The target is a bacterial glyoxalase.

Target sequence: MSIIGMNHAVLYVRDARVHKDFYSRVLGFTTNIEDSNGQFVFMRAPNSSNHHDVAFFSVGGHASPSTAGRQSVGLYHIAWEVETLAELEETKKTLEREGCLVGASDHGVNKSLYAVDPDGIEFEVMWLTPEKFWGDSETSAVIEPLDLEGEIEKFGRDLKGGS

Starting binder sequence: MSLVELLIEEFVEKFGLSKEAMEEIAKEILKYFKENEEIFDGPLTDEEIDEIYEKVKERAPGKVKYKGAVRLLIRKLYQLIRSEKQ

In silico complex, binder last:
């Protein structure tokens, strides 16, 4: 029982500086380490106590797009977590404004937004429903369209997820 | 079932989007690529994706729920078209 959780993700991207701008402007990440020639960037999520939660390594503008999907194995998406439905709502507005929001789904155990980064790599931002409300969703795959206004009415804007 | 149909099912199931809307949007994207076949010979730029998006939005009024979903579908359909040429 040595592993205590996922620590970070590392992505090959066309240009690490583009992803630095995206993650800082859109998701509020801060930069810990940046290569002076733009070859890599290490970033920390807002309020994270980790050294870095994500890193980007440049492979150049001619790199092939990711083929991950129904036709190829690979990383599907990375999920980031917010504390409250108010923060999820704010994130949804930002992702819409940026033109990168792809979808919004209710899985019961979490409420999720799906988006794409500047290279078309998918990521998720989610609020984890407190465990006491999981019910049958704990053991069933649930995918429904997200009614975020309805979830805010049900749980409130400020309920901390997870616990 | 075609590769296009499989892609649409993924969008509908994962992202909670309307099957009918995504089918209409996909049709307009594919029509655009056919109409402009000789222009596209490499990776799409963000400017090209946004130009296609605006044309698709014009041709499929009221069908776009999320701009990002249409932009992602444009990328995915282009990849399918290019892989079929090889």
């Amino acid at each position: 029982m040595s592993i205590i959780g996922m620590n970070h993700a590392v992505l090959y991207v066309r240009d690490a500086r583009v992803h630095k701008d995206f993650y800082s402007r859109v998701l509020g990440f801060t930069t810990n380490i940046e290569d002076s020639n733009g070859q890599f960037v290490f970033m920390r999520a807002p309020n994270s106590s980790n050294h870095h939660d994500v890193a980007f390594f440049s492979v150049g503008g001619h790199a092939s797009p990711s083929t991950a999907g129904r036709q190829s194995v690979g990383l599907y998406h990375i999920a980031w977590e917010v504390e409250t439905l108010a923060e999820l709502e704010e994130t949804k507005k930002t992702l819409e404004r940026e033109g990168c929001l792809v979808g919004a789904s209710d899985h019961g155990v979490n409420k999720s937004l799906y988006a794409v980064d500047p290279d078309g790599i998918e990521f998720e931002v989610m609020w984890l429903t407190p465990e006491k409300f999981w019910g049958d969703s704990e053991t069933s795959a649930v995918i429904e369209p997200l009614d975020l206004e309805g979830e805010i009415e049900k749980f409130g804007r400020d309920l901390k997820g997870g616990s | 079932m075609s590769l296009v149909e499989l892609l649409i099912e993924e969008f509908v199931e994962k992202f909670g989007l309307s099957k009918e809307a995504m089918e209409e949007i996909a049709k307009e994207i594919l029509k655009y690529f056919k109409e402009n076949e000789e222009i596209f010979d490499g990776p799409l730029t963000d400017e090209e994706i946004d130009e296609i998006y605006e044309k698709v939005k014009e041709r499929a009024p009221g069908k776009v729920k999320y701009k990002g979903a249409v932009r992602l579908l444009i990328r995915k359909l282009y990849q399918l078209i290019r892989s079929e040429k090889q």

All structures and binding effects described here are computed, and none has been measured.

## Mutant 1: F15Y+Y78H

Binder F15, in helix 1, rests against target V102, G103 and Y114, while Y78 in helix 5 makes no lasting contact. The modelled interface improves, and this mutant becomes the parent sequence. Y15 keeps the old contacts and adds a hydrogen bond to target E122, whereas H78 stays off the target. The likely benefit is a ring that still covers the hydrophobic patch while its hydroxyl reaches a carboxylate, though neither mutation is tested alone.

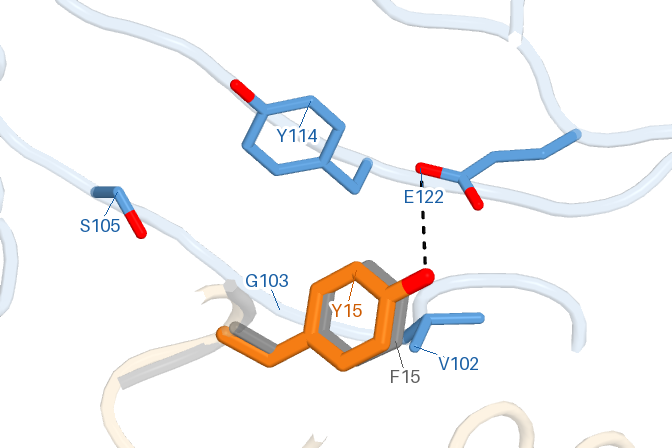
F15Y with target V102, G103, Y114 and E122; in close-ups, old side chains are gray, new ones orange and target residues blue. The close-ups each come from a single predicted structure, whose polar contacts are dashed; some don't hold up in repeat predictions, and the text doesn't count them.

## Mutant 2: K67Q+G68S

At the start of binder helix 5, K67 touches target G99, and G68 forms backbone hydrogen bonds with G99 and L101. The mutant comes out behind in the prediction. Q67 loses contact. S68 bonds to the G99 backbone and touches C100, but neither it nor binder A69 keeps its backbone bond to L101. Even a small side chain may disturb this close approach of the two backbones.

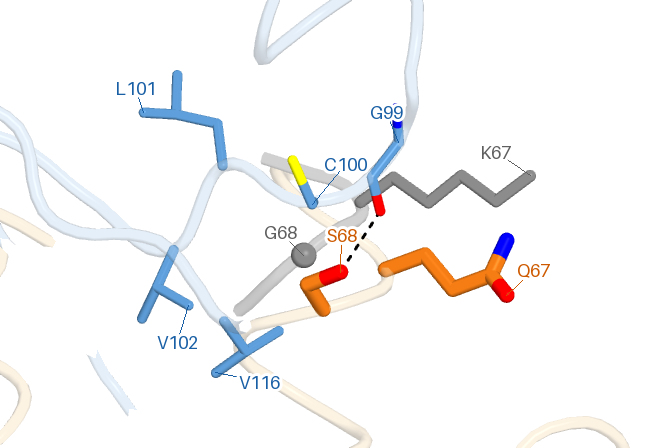
K67Q+G68S with target G99, C100 and L101.

## Mutant 3: G16T+R71Y

Binder G16, in the loop after helix 1, only grazes target S105 and P145, and R71 in helix 5 just brushes G99. Predicted binding is improved, and both mutations enter the parent sequence. T16 hydrogen bonds to the target's A104 backbone and lies against I143, E144 and P145. Elsewhere, binder D46 gains a salt bridge to target R14. Y71 has no stable contact, so the likelier contributor is threonine, filling space that glycine leaves empty.

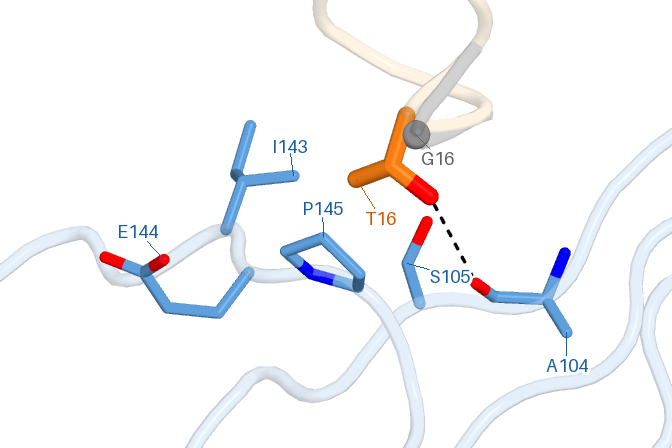
G16T with target A104, I143, E144 and P145.

## Mutant 4: Y66Q+K67N

The binder's loop residue Y66 covers target L101, V102 and G103, and K67 touches G99. The modelled interface deteriorates sharply, and the binder can no longer be placed reliably. Glutamine probably cannot replace the broad aromatic surface over this hydrophobic stretch, although K67N may share the blame.

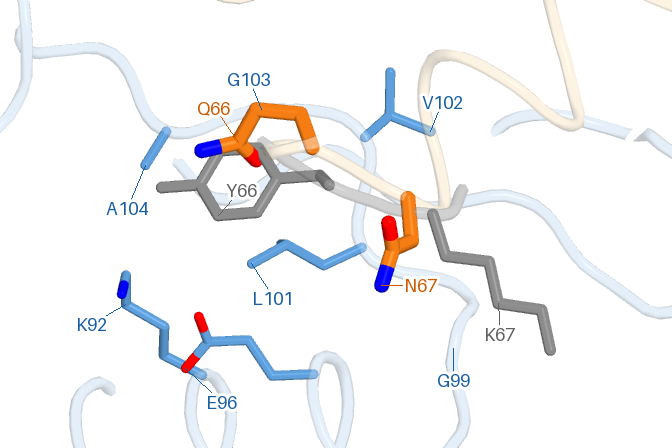
Y66Q+K67N laid onto the parent's pose, with target G99, L101, V102 and G103.

## Mutant 5: L3V+L80I

Binder L3 in helix 1 leans on target Q71, which L80 in helix 5 hardly reaches. Predicted binding is essentially unchanged, and the parent sequence stays. Both V3 and I80 contact Q71, suggesting that this edge of the interface tolerates swaps among aliphatic side chains.

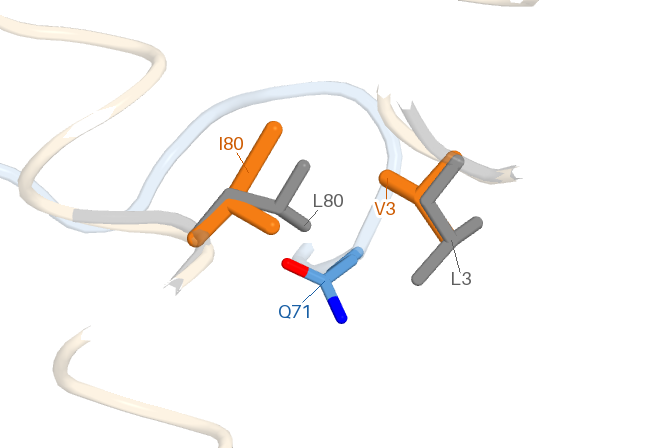
L3V+L80I with target Q71.

## Mutant 6: K14L+Y15S

Binder K14 in helix 1 forms a salt bridge with target E122, hydrogen bonds to Y76 and H77, lies along Y114 and bonds through its backbone to S105. Y15 covers target V102, G103 and Y114 and bonds to E122. This mutant falls far behind in the prediction, with no dependable binding mode. Leucine cannot make the lysine's side-chain bonds and serine lacks the ring, so the pair probably strips away much of helix 1's hold.

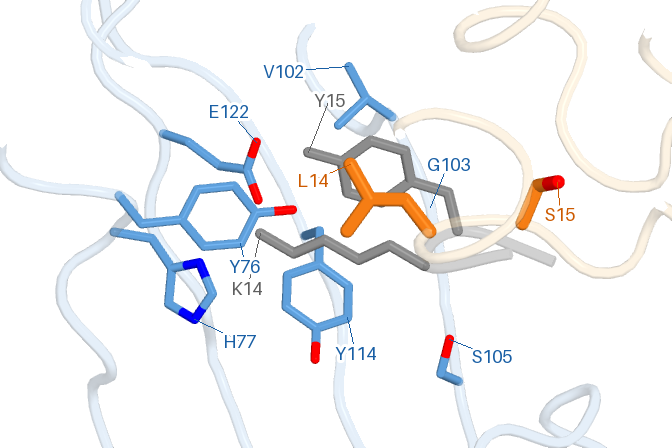
K14L+Y15S with target Y76, H77, V102, Y114 and E122.

## Mutant 7: E10D+K14W

Binder E10 in helix 1 makes a salt bridge with target R70 and a hydrogen bond to Y76, while K14 bonds to Y76, H77 and E122. The mutant comes out about level in the prediction and is not carried forward. D10 retains the salt bridge. W14 keeps the backbone bond to S105 and settles against target H77, H107, Y114 and I143, and binder K76 now pairs with E122. Aromatic contact and the new charge pair may offset the lost bonds, so lysine appears replaceable at 14.

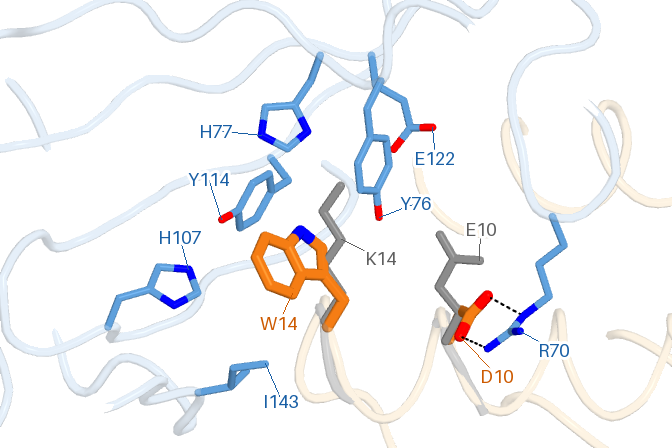
E10D+K14W with target R70, H77, H107, Y114 and I143.

## Mutant 8: Y15E+P43W

Binder Y15 spans target V102, G103, Y114 and E122, and the loop residue P43 touches target P65. Predicted binding is greatly reduced. E15 shifts toward target S105 and I143 through P145, and binder E10 loses its bonds to the R70 and Y76 side chains. W43 contacts target R14, P65 and D119 and bonds to the A63 backbone, to no net benefit. A carboxylate is probably ill suited to a hydrophobic patch bordered by the acidic E122.

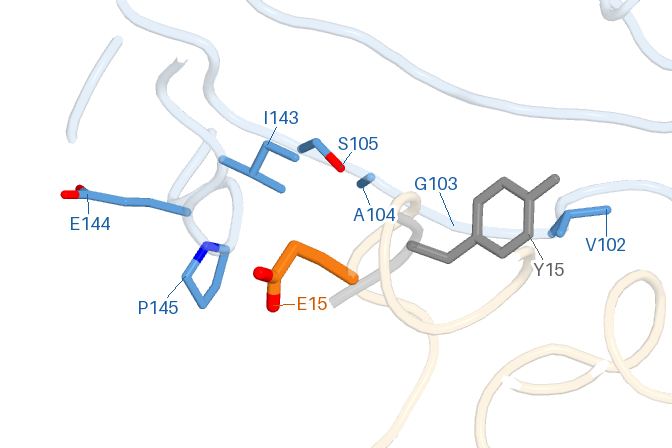
Y15E with target V102, G103, S105 and I143 through P145.

## Mutant 9: T16R+G68Y

Binder T16 fits between target A104 and I143 through P145, and G68 bonds to the backbone of G99 and L101. The modelled interface deteriorates severely, leaving the binder's position uncertain. Both replacements are much larger than the residues they displace, so crowding at either site is plausible.

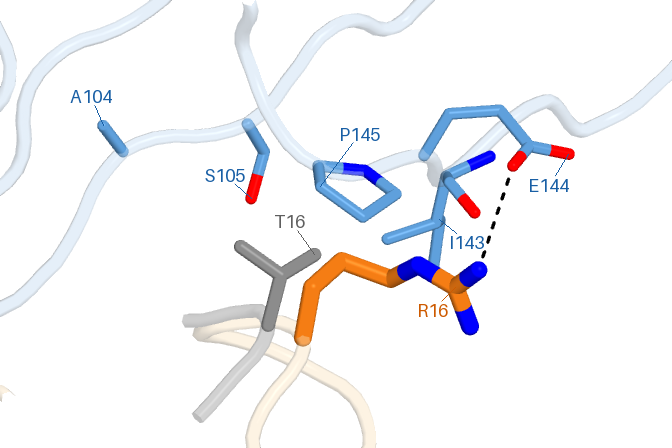
T16R with target A104, S105 and I143 through P145.

## Mutant 10: G68I+L72Y

In binder helix 5, G68 lies against the backbone of target G99 and L101, and L72 meets V102. The prediction puts this mutant far behind and finds no trustworthy placement. As with serine and tyrosine, a side chain at 68 probably holds the backbones apart, though the bulkier Y72 could also interfere.

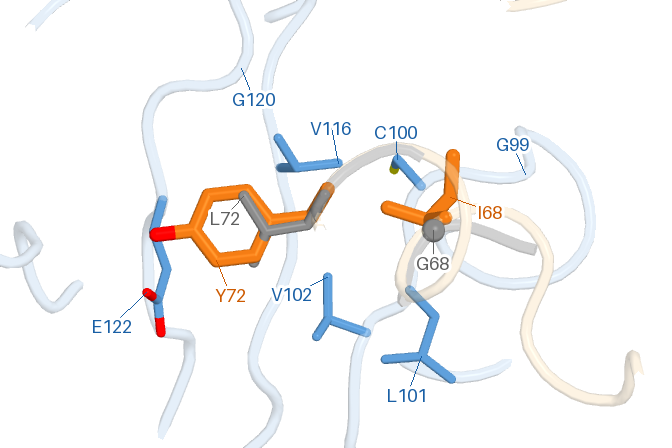
G68I+L72Y laid onto the parent's pose, with target G99, L101 and V102.

## Mutant 11: D46E+A69N

Binder D46 in helix 4 pairs with target R14. A69 in helix 5 touches target V102 and makes a backbone hydrogen bond to L101. Predicted binding drops steeply. E46 loses the salt bridge despite keeping the charge, and N69 bonds to the V102 backbone in place of L101. Binder E13 also takes over target R70 from E10, suggesting that the longer side chains shift the whole binder.

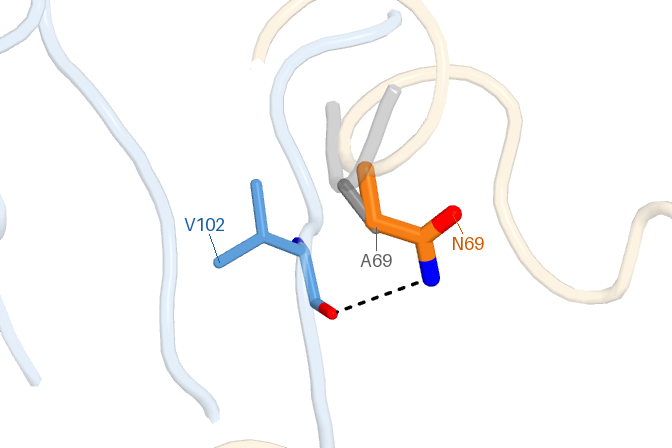
A69N with target V102.

## Mutant 12: D46E+K67H

In the parent sequence, D46 forms its salt bridge with target R14 and K67 touches target G99. The modelled interface deteriorates markedly. E46 again has no partner, H67 meets target F133 instead of G99, and binder A69 loses its backbone bond to L101. The binder seems displaced, but the contacts do not reveal which mutation is responsible.

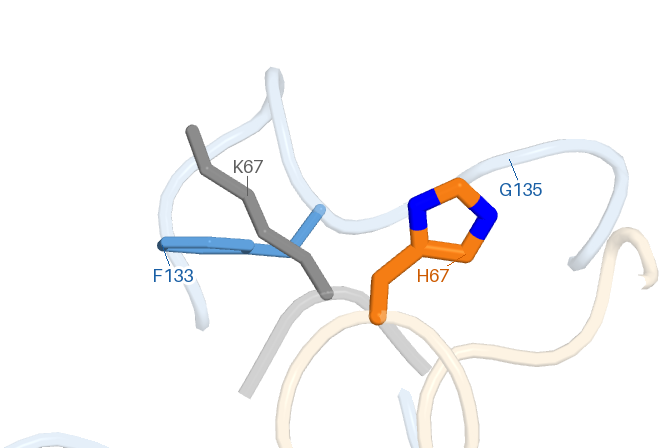
K67H with target F133 and G135, the parent binder laid onto the new pose.

## Mutant 13: K67R+R75D

Binder K67 touches target G99. Further along helix 5, R75 bonds to the target's P118 backbone and lies across D119 and G120, near the like-charged R14. The mutant comes out far behind in the prediction. R67 keeps G99 and adds a bond to the target's R97 backbone, but D75 loses contact, and E13 again displaces E10 at target R70. Aspartate is likely too short for the arginine's role, and target D119 may repel it.

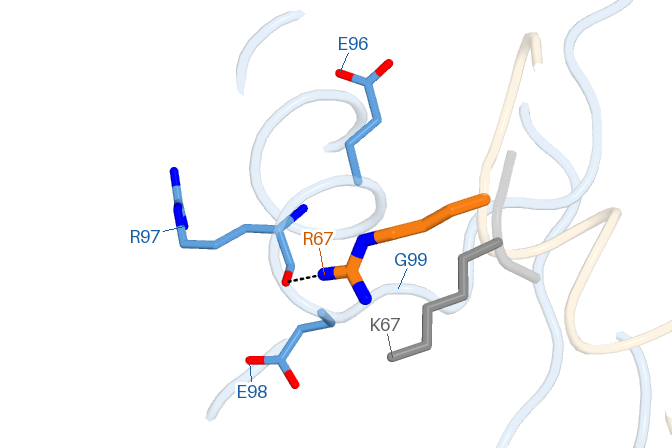
K67R with target R97 and G99.

## Mutant 14: E10S+A69V

Binder E10 bonds to target R70 and Y76, and A69 sits against V102 with its backbone bonded to L101. Predicted binding is much reduced. S10 merely touches R70, which now pairs with binder E13. V69 still meets V102 but loses the L101 bond, and binder D46 parts from target R14. Both the missing charge and the branched side chain in a tight spot could contribute.

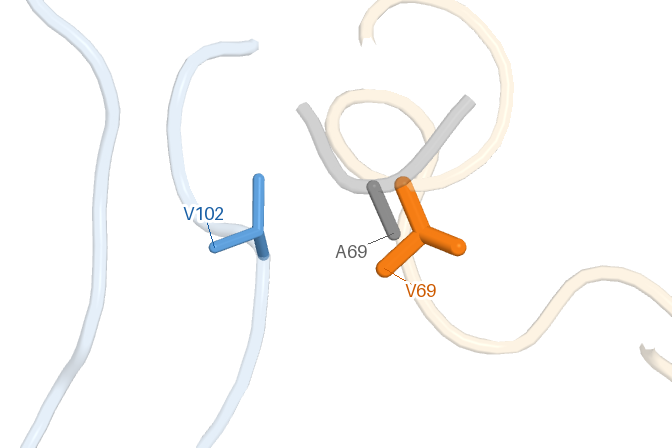
A69V with target V102.

## Mutant 15: E10D+A69Y

The same binder positions change: E10, the partner of target R70 and Y76, and A69, beside target L101 and V102. The modelled interface deteriorates heavily, and no reliable arrangement emerges. Since E10D is tolerated alongside K14W in mutant 7, suspicion falls on Y69, whose ring probably cannot fit where alanine does.

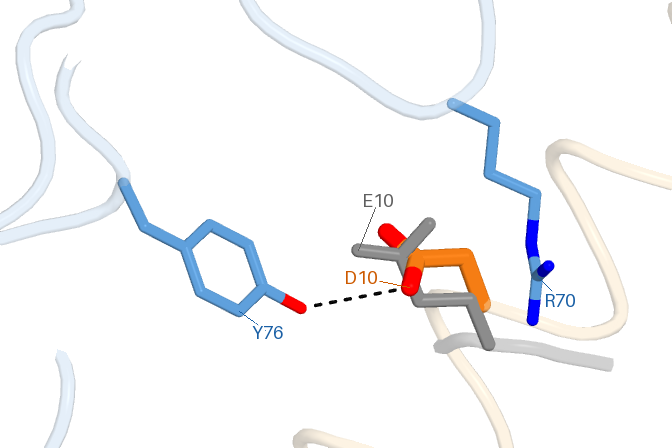
E10D with target R70 and Y76.

## What the target wants

The best design overall is mutant 3, which carries F15Y+G16T+R71Y+Y78H. It comes out far ahead of the starting binder in the prediction, with a confidently modelled interface.

Final binder sequence: MSLVELLIEEFVEKYTLSKEAMEEIAKEILKYFKENEEIFDGPLTDEEIDEIYEKVKERAPGKVKYKGAVYLLIRKLHQLIRSEKQ

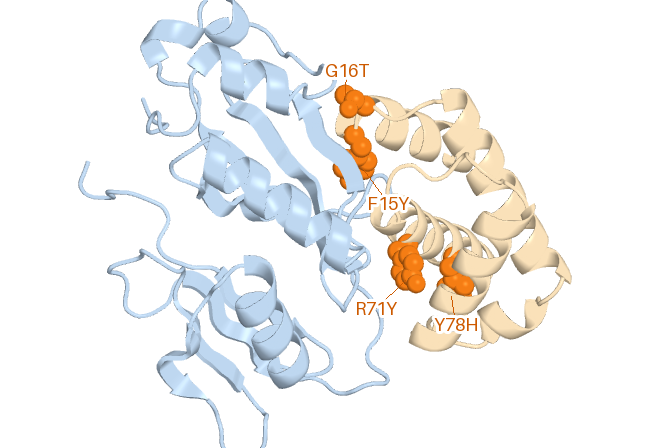
The final complex, with the target in pale blue, the binder in pale orange and side chains that differ from the start as orange spheres.

The predictions favor a binder that encloses the target's G99 to S105 stretch from two sides, though paired mutations make each position's share an inference. On one side, they favor tyrosine at binder 15, covering target V102 and Y114 and bonding to E122, and a compact threonine at 16. Binder 14 accepts lysine or tryptophan, and an acidic residue at 10 suits target R70. On the other side, they favor aromatic Y66, glycine at 68 and alanine at 69, which let the binder's backbone bond to target G99 and L101, with leucine at 72 against V102.

Around this core, binder D46, K67 and R75 are best retained, while 3 and 80 tolerate conservative swaps. The predictions argue against added bulk at 68 or 69, serine or glutamate at 15, and an acid at 75.